Substitutions in a nanobody designed against an ArsR family regulator

The target is an ArsR family transcriptional regulator from Micromonospora: MTTAVEVDRVFVALADPTRRRVLELLGRSPSTASALARELPVTRQGILKHLGVLRASGLVTGVRAGREVRFQVRPESLVATASWMTSLAATWDERLALLKRQAEQS

The starting nanobody, numbered sequentially along its chain, is: QVQLVETGGGLVQAGGSLRLSCAASGSTSSINSMGWFRQAPGKEREFVATIILRGDVTYYADSVKGRFTISRDNGKNMVYLQMHSLKPEDTAIYYCAAIRITPGSYFTAHFYWGQGTQVTVSS

Backbone model:
Amino acid sequence: MTTAVEVDRVFVALADPTRRRVLELLGRSPSTASALARELPVTRQGILKHLGVLRASGLVTGVRAGREVRFQVRPESLVATASWMTSLAATWDERLALLKRQAEQS
Amino acid sequence: QVQLVETGGGLVQAGGSLRLSCAASGSTSSINSMGWFRQAPGKEREFVATIILRGDVTYYADSVKGRFTISRDNGKNMVYLQMHSLKPEDTAIYYCAAIRITPGSYFTAHFYWGQGTQVTVSS
Repeated sequence: MTTAVEVDRVFVALADPTRRRVLELLGRSPSTASALARELPVTRQGILKHLGVLRASGLVTGVRAGREVRFQVRPESLVATASWMTSLAATWDERLALLKRQAEQS
Repeated sequence: QVQLVETGGGLVQAGGSLRLSCAASGSTSSINSMGWFRQAPGKEREFVATIILRGDVTYYADSVKGRFTISRDNGKNMVYLQMHSLKPEDTAIYYCAAIRITPGSYFTAHFYWGQGTQVTVSS
């Protein structure tokens, strides 16, 4: 079984500072659009628009809980993005180690 | 392709320990990270732990920090989840996952999933 995450779409969704703040709040706990609107200087409709973009990028999912939708972070997209960023950082460490070995051989 | 096989699940009393193993086979040289997710009945799949193979950097869900440890062997073919201080809330099917990230101008991450192993923690 295989699923795919387009990491470039994650970066596009996260370019907006309001969407980053929404994601941070959802990372603390699942929440409704109404609850998010109380935390941010954005209307409920604006929050729903941001949640739509986050959902389309695979960062967020909604689960019906009675009369409301509770939104939560989808961990797959974040784990994939973190894996890419961490691997990139490790490449830099390998380059420094190689330069150190070359200096020690001279 | 990558194939993943989980072992080590079972029934254990609250407070007990289990060690899950995940064996990876196939095209394993391009795997960026491996990890564990779990799904309890009626709930969405949730993240448990991951290890990024380059540098052995680990990440844990807050609900398992201090109780679970992810590790791997040097060959990158085996990943382990050591579970201590197990609680009834840890009852779930535990899935091994591997992430391959294709390099290039557009990065696509492919998740490969095992079939899962049942962990049941009785009170």

Every structure here, and every gain, loss or tie, is a computed prediction rather than a measurement.

Mutant 1. The substitution is tyrosine 112 to isoleucine, in the binder's CDR3, where the ring rests against the target's Thr2. The prediction is essentially unchanged, so the starting sequence remains the working design. Ile112 only grazes the target's Met1 and Thr2, while the binder's Arg45 picks up a salt bridge to target Glu76. The ring seems to contribute little.

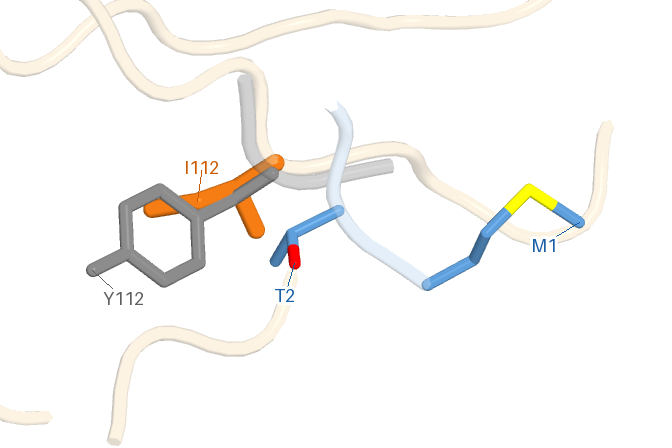
Tyrosine 112 to isoleucine beside target Met1 and Thr2, with the old side chain in gray, the new one in orange and target residues in blue. These views use one predicted model apiece and draw its polar contacts as dashes; only those that persist from model to model count as bonds in the text.

Mutant 2. CDR1 takes asparagine 32 to serine and serine 33 to threonine. Asn32 brushes the target's Ser87, and Ser33 hydrogen bonds to its Ser83. The pair gives a predicted loss and is dropped. No reliable bound structure emerges. Threonine's extra methyl may crowd the helix, but either substitution could be responsible.

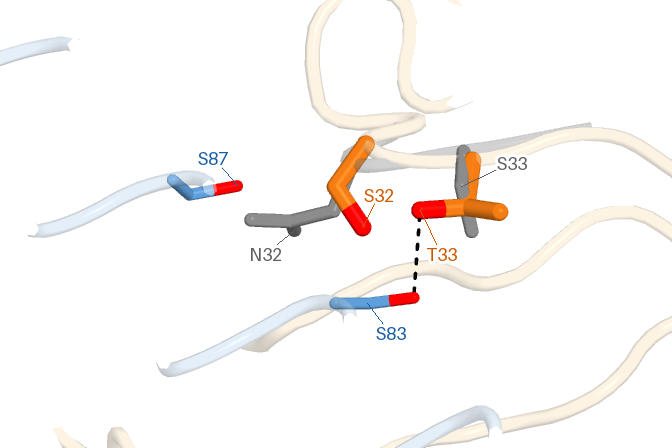
Asparagine 32 to serine and serine 33 to threonine, near target Ser83 and Ser87.

Mutant 3. In CDR3, phenylalanine 107 goes to tyrosine. Phe107 pairs backbone to backbone with the target's Val7 and leans on Val7 and Trp84. Neither gain nor loss is predicted, and Phe107 stays. Tyrosine keeps the Val7 interactions but loses Trp84, and its hydroxyl finds no partner, so it appears to offer nothing extra.

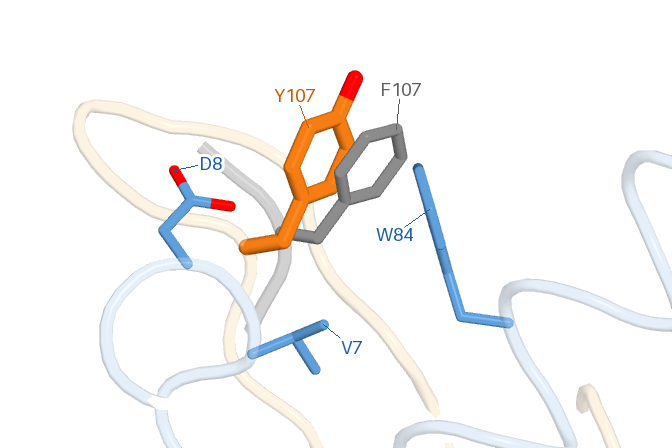
Phenylalanine 107 to tyrosine, with target Val7, Asp8 and Trp84.

Mutant 4. This one is phenylalanine 111 to arginine. The backbone of this CDR3 residue bonds to the target's Thr3, and its ring sits among target Val5, Glu76 and Ala80. A large predicted loss rules it out, and the complex cannot be modelled with confidence. Although Glu76 might look like a partner for arginine, Val5 and Ala80 probably make the site too nonpolar for a charged group.

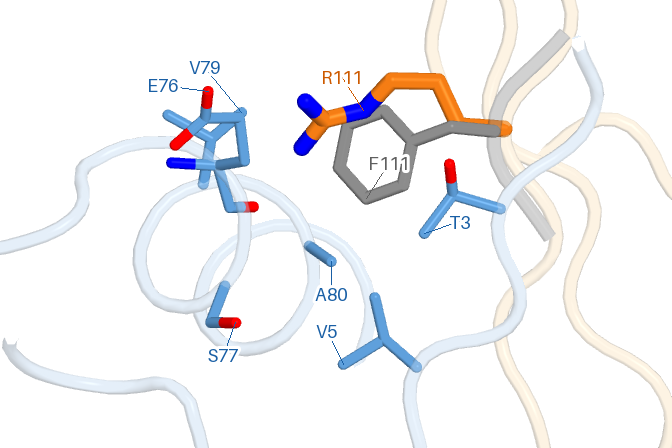
Phenylalanine 111 to arginine among target Thr3, Val5, Glu76 and Ala80.

Mutant 5. Isoleucine 101 to tyrosine is combined with phenylalanine 111 to threonine, both in CDR3. Ile101 touches the target's Trp84, and Phe111 lies against its Val5, Glu76 and Ala80. The prediction comes out level, and neither is kept. Thr111 retains only the backbone bond to target Thr3, while Tyr101 stacks against Trp84 and hydrogen bonds to the backbone of Ala80 and Trp84. The new interactions at 101 may offset the lost packing at 111.

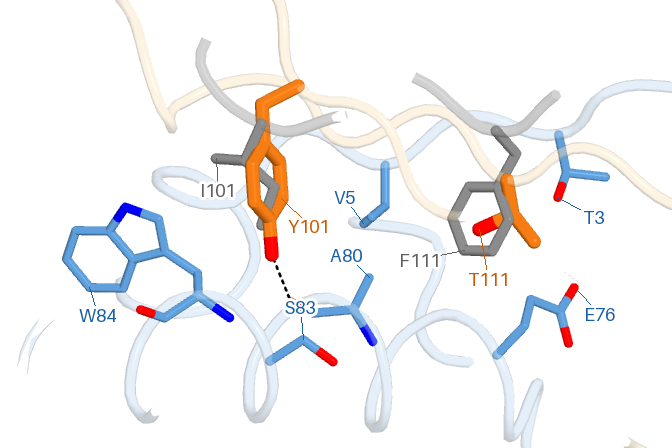
Isoleucine 101 to tyrosine and phenylalanine 111 to threonine, with target Thr3, Val5, Glu76, Ala80 and Trp84.

Mutant 6. Next is phenylalanine 111 to asparagine, replacing the same ring between the target's Val5, Glu76 and Ala80. The result is a predicted loss, so Phe111 stays. There is no dependable model to inspect, but a short polar amide would likely leave the site underfilled, with no second substitution to compensate.

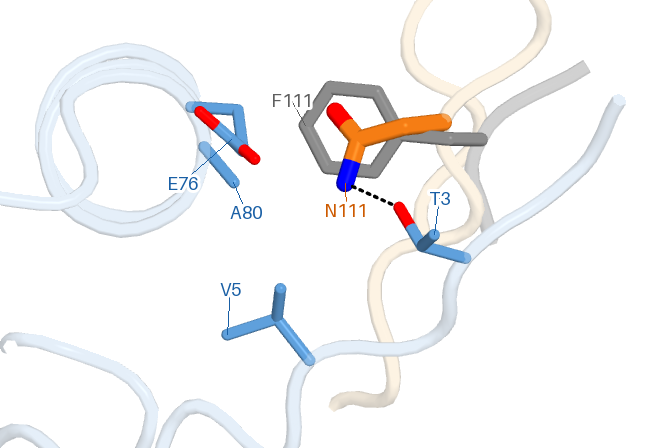
Phenylalanine 111 to asparagine, with target Thr3, Val5, Glu76 and Ala80.

Mutant 7. Threonine 50 to arginine in CDR2 comes with alanine 109 to isoleucine in CDR3. Thr50 contacts the target's Val79, and Ala109 pairs with the backbone of its Val5. The predicted loss is large, and both are discarded. The binder no longer settles into a credible position. Both side chains grow, and one puts a charge beside a valine, so crowding or charge burial could be the cause.

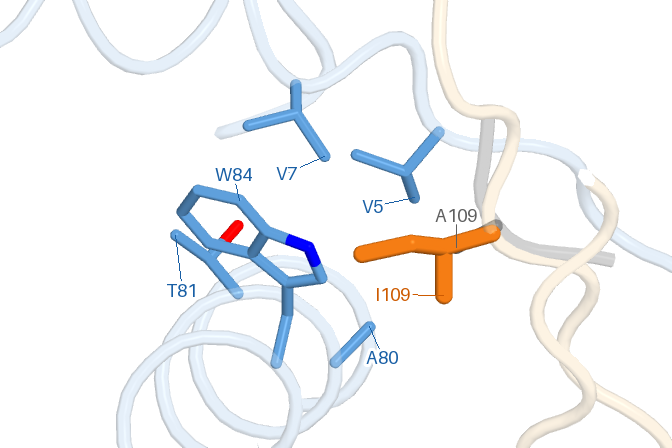
Alanine 109 to isoleucine, with target Val5, Val7, Ala80 and Trp84.

Mutant 8. Here the substitutions are isoleucine 52 to leucine in CDR2 and tyrosine 106 to tryptophan in CDR3. Ile52 lies against the target's Ser83 and Thr86, while Tyr106 has no consistent contact. Together they bring a large predicted loss and are set aside. No trustworthy complex results. Leucine's different branching might fit the helix poorly, or tryptophan might disturb the loop, and this pair cannot tell us which.

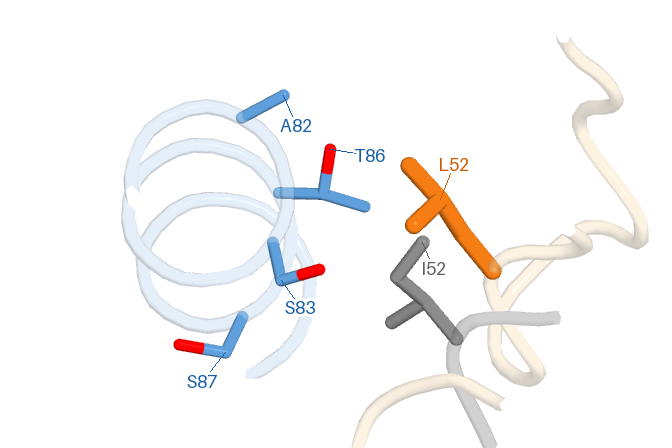
Isoleucine 52 to leucine beside target Ser83, Thr86 and Ser87.

Mutant 9. Serine 33 to arginine replaces the CDR1 residue that hydrogen bonds to the target's Ser83. It produces a large predicted loss, and the serine is retained. The binding mode becomes uncertain. A serine close enough to bond to the helix probably leaves little room for a long, charged side chain, which would also fit the loss in mutant 2.

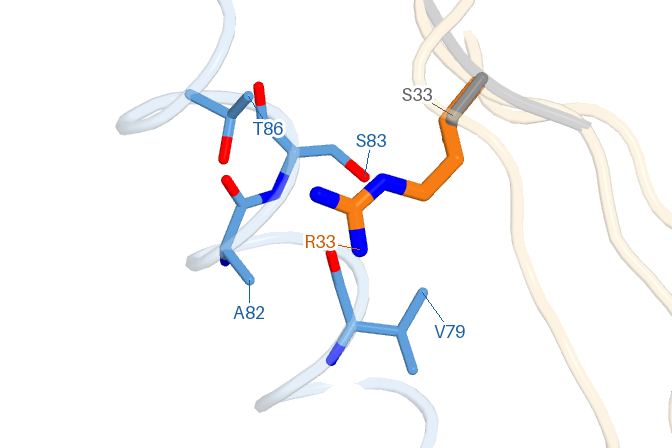
Serine 33 to arginine, overlaid on the working design's pose near target Val79, Ala82, Ser83 and Thr86.

Mutant 10. Isoleucine 101 to phenylalanine is paired with phenylalanine 111 to tyrosine. The old residues contact the target's Trp84 and its Val5, Glu76 and Ala80, respectively. This is a predicted gain, and the double mutant becomes the working design. Phe101 still meets Trp84, and Tyr111 keeps the ring's packing while adding a hydrogen bond to the Glu76 backbone. The binder's Thr108 also engages target Glu6. The added bond at 111 is a plausible contributor, though this mutant cannot divide the credit.

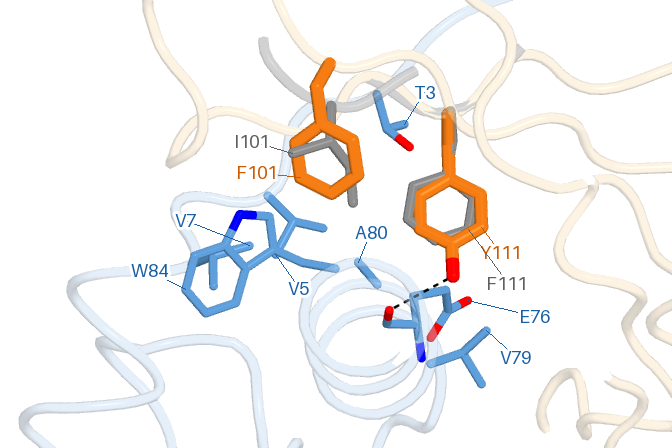
Isoleucine 101 to phenylalanine and phenylalanine 111 to tyrosine, with target Val5, Glu76, Ala80 and Trp84.

Mutant 11. Tyrosine 59 to glutamate in CDR2 accompanies isoleucine 99 to tyrosine in CDR3. Tyr59 touches and hydrogen bonds to the target's Thr86, and Ile99 sits against its Val79 and Ala80. A large loss is predicted, so neither goes forward. With no convincing structure, the cause is open: glutamate gives up an aromatic contact, and tyrosine may be too bulky for the space at 99.

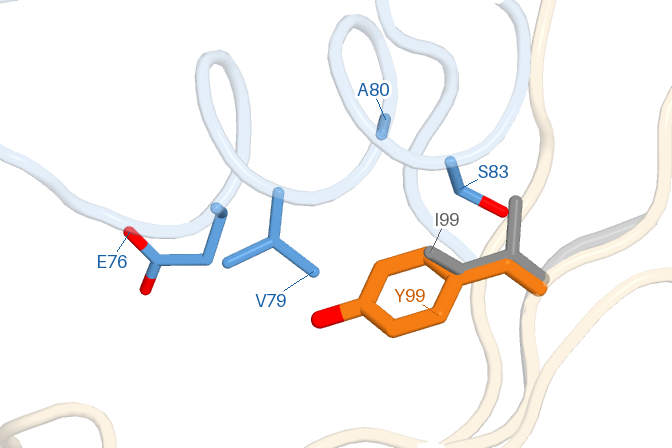
Isoleucine 99 to tyrosine, with target Glu76, Val79, Ala80 and Ser83.

Mutant 12. The substitution is histidine 110 to isoleucine, at a CDR3 position that only skims the target's Thr3 and Ala4. It yields a predicted gain and joins the working design. Ile110 packs against target Thr2 and Ala4, although the binder's Thr108 lets go of Glu6. This part of CDR3 pairs with the target's N-terminal strand, and a beta-branched, nonpolar residue likely suits both the extended backbone and the neighboring methyl groups.

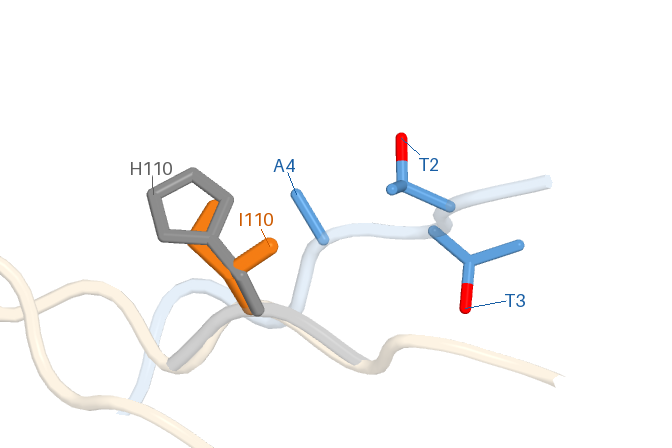
Histidine 110 to isoleucine beside target Thr2, Thr3 and Ala4.

Mutant 13. Tyrosine 111 to threonine replaces the ring that lies among the target's Val5, Glu76 and Ala80 and bonds to the Glu76 backbone. The mutant shows a large predicted loss and is not kept. Only the backbone bond to target Thr3 survives at this position. Threonine was tolerated in mutant 5, but there it displaced phenylalanine and had Tyr101 alongside, so the cost apparently depends on the background.

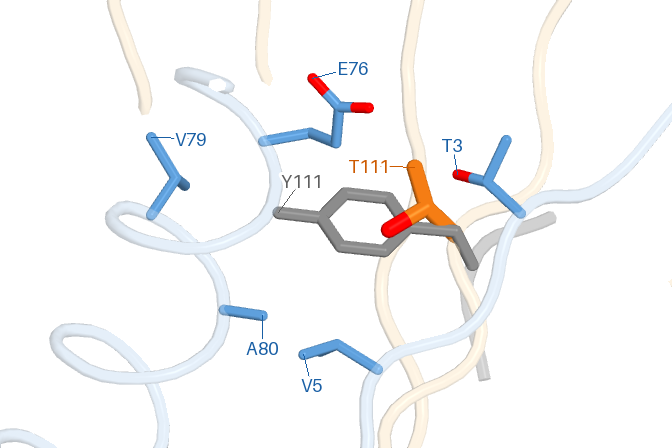
Tyrosine 111 to threonine, with target Thr3, Val5, Glu76 and Ala80.

Mutant 14. Tyrosine 111 to phenylalanine removes only the hydroxyl from the ring that contacts the target's Val5, Glu76 and Ala80. The outcome is a predicted loss, and Tyr111 stays. Phenylalanine packs against the same residues but cannot bond to the Glu76 backbone. This isolates the hydroxyl and suggests it supplied at least part of the gain in mutant 10.

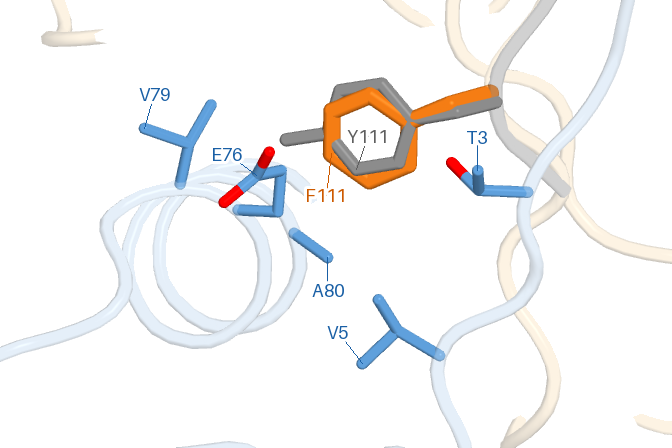
Tyrosine 111 to phenylalanine, with target Thr3, Val5, Glu76 and Ala80.

Mutant 15. Alanine 109 to isoleucine now appears alone, at the residue paired with the backbone of the target's Val5. It registers a predicted loss, so alanine remains. Ile109 keeps the pairing and adds contacts with target Val7 and Ala80, while the binder's Asn32 loses a hydrogen bond to Ser87. The contacts do not clearly explain the result. Extra bulk may shift the binder slightly, and could also have contributed in mutant 7.

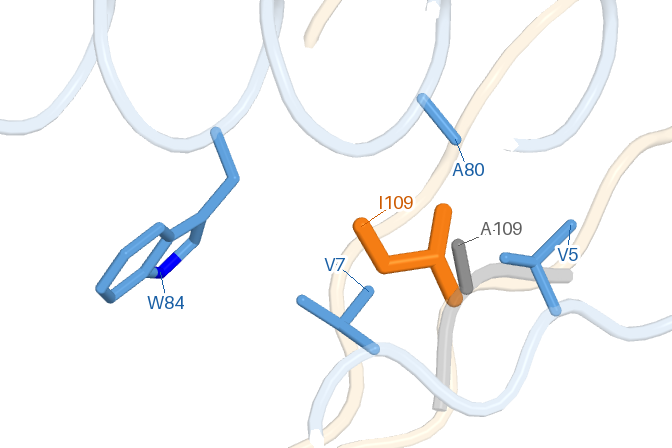
Alanine 109 to isoleucine among target Val5, Val7, Ala80 and Trp84.

Mutant 16. This is phenylalanine 107 to isoleucine. In the working design, Phe107 bonds to the backbone of the target's Val7 and touches its Val7, Phe11 and Trp84. A predicted gain follows, and Ile107 is adopted. It gives up Phe11, keeps Val7 and Trp84, and now both contacts target Asp8 and bonds to it through the binder's backbone. Thr108 of the binder regains its bond to Glu6. Since tyrosine made no difference here, a compact branched side chain may let the loop sit closer than a ring does.

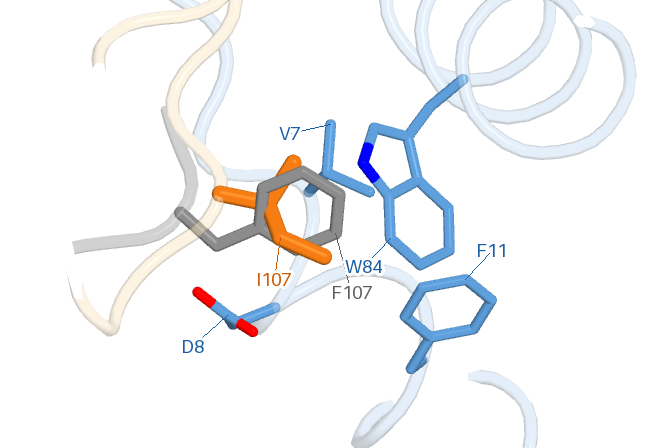
Phenylalanine 107 to isoleucine, with target Val7, Asp8, Phe11 and Trp84.

Mutant 17. Tyrosine 112 to asparagine again replaces the ring resting on the target's Thr2. The prediction holds steady, and the working design is unchanged. Asn112 makes only glancing contact with target Met1 and Thr2. With both a polar and a nonpolar replacement tolerated, this side chain looks peripheral.

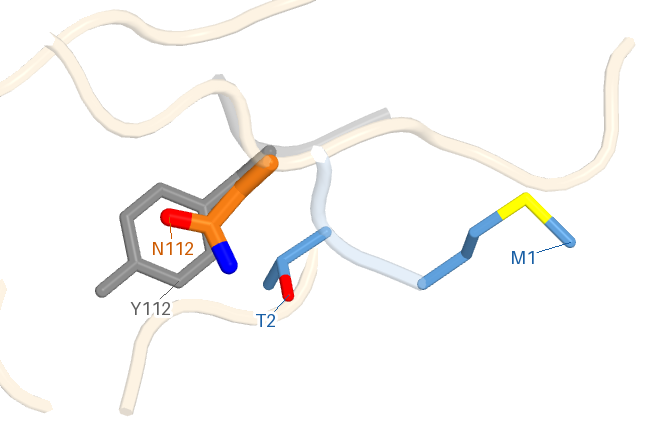
Tyrosine 112 to asparagine beside target Met1 and Thr2.

Mutant 18. Asparagine 32 to leucine is made together with isoleucine 110 to glutamate. Asn32 hydrogen bonds to the target's Ser87, and Ile110 packs against its Thr2. The two give a large predicted loss and are rejected. Leu32 trades the hydrogen bond for contact with target Trp84 and Ser87, and Glu110 hardly reaches Thr3. The binder's Ile107 and Thr108 also lose their bonds to Asp8 and Glu6. A loosened strand pairing is plausible, but neither substitution can be blamed alone.

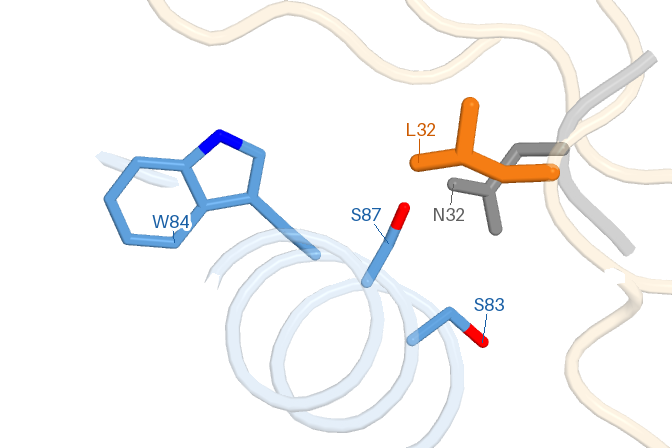
Asparagine 32 to leucine, with target Ser83, Trp84 and Ser87.

The best design overall is mutant 16, which carries Phe101, Ile107, Ile110 and Tyr111. It shows a large predicted gain over the start, with an interface modelled at moderate confidence.

Its sequence is: QVQLVETGGGLVQAGGSLRLSCAASGSTSSINSMGWFRQAPGKEREFVATIILRGDVTYYADSVKGRFTISRDNGKNMVYLQMHSLKPEDTAIYYCAAIRFTPGSYITAIYYWGQGTQVTVSS

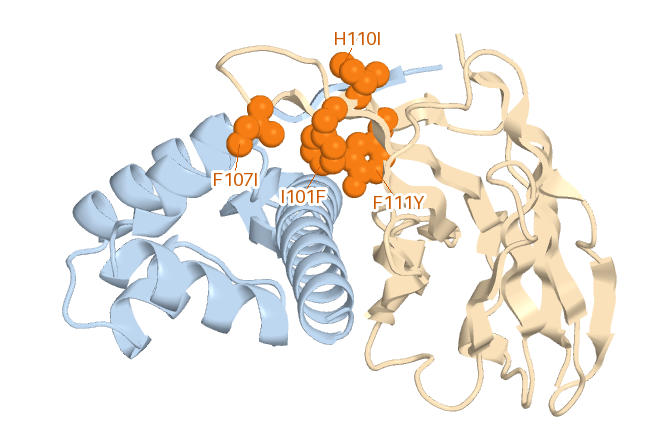
The final complex, with the target in pale blue, the binder in pale orange and the side chains that differ from the start as orange spheres.

Against this target, the predictions favor a binder that pairs with the N-terminal segment while covering the neighboring helix. Binder residues 107, 109, 111 and 113 make backbone bonds to target Val7, Val5, Thr3 and Met1, respectively. Along that stretch, the models prefer isoleucine at 107 and 110, a small residue at 109, and tyrosine at 111, whose ring fills the space by target Val5 and Ala80 while its hydroxyl reaches the helix backbone. Phenylalanine at 101 covers target Trp84, though its own benefit is never isolated. Position 112 is forgiving.

On the helix, the favored design keeps the binder's Asn32 and Ser33 bonded to target Ser87 and Ser83, Ile52 and Tyr59 against Thr86, and Ile99 against Ala80. Most of these are changed only in pairs, so their individual importance is less certain. The binder's Phe37 and Phe47 cover target Pro75 and Val79, and its Arg54 forms a salt bridge to Glu94, all untested by substitution. The predictions argue against arginine at 33 or 111, a small polar residue alone at 111, and added bulk at 109. Every mutant that introduces a charged residue also shows a large predicted loss, so the models favor snug nonpolar packing and neutral hydrogen bonds in the core of this site.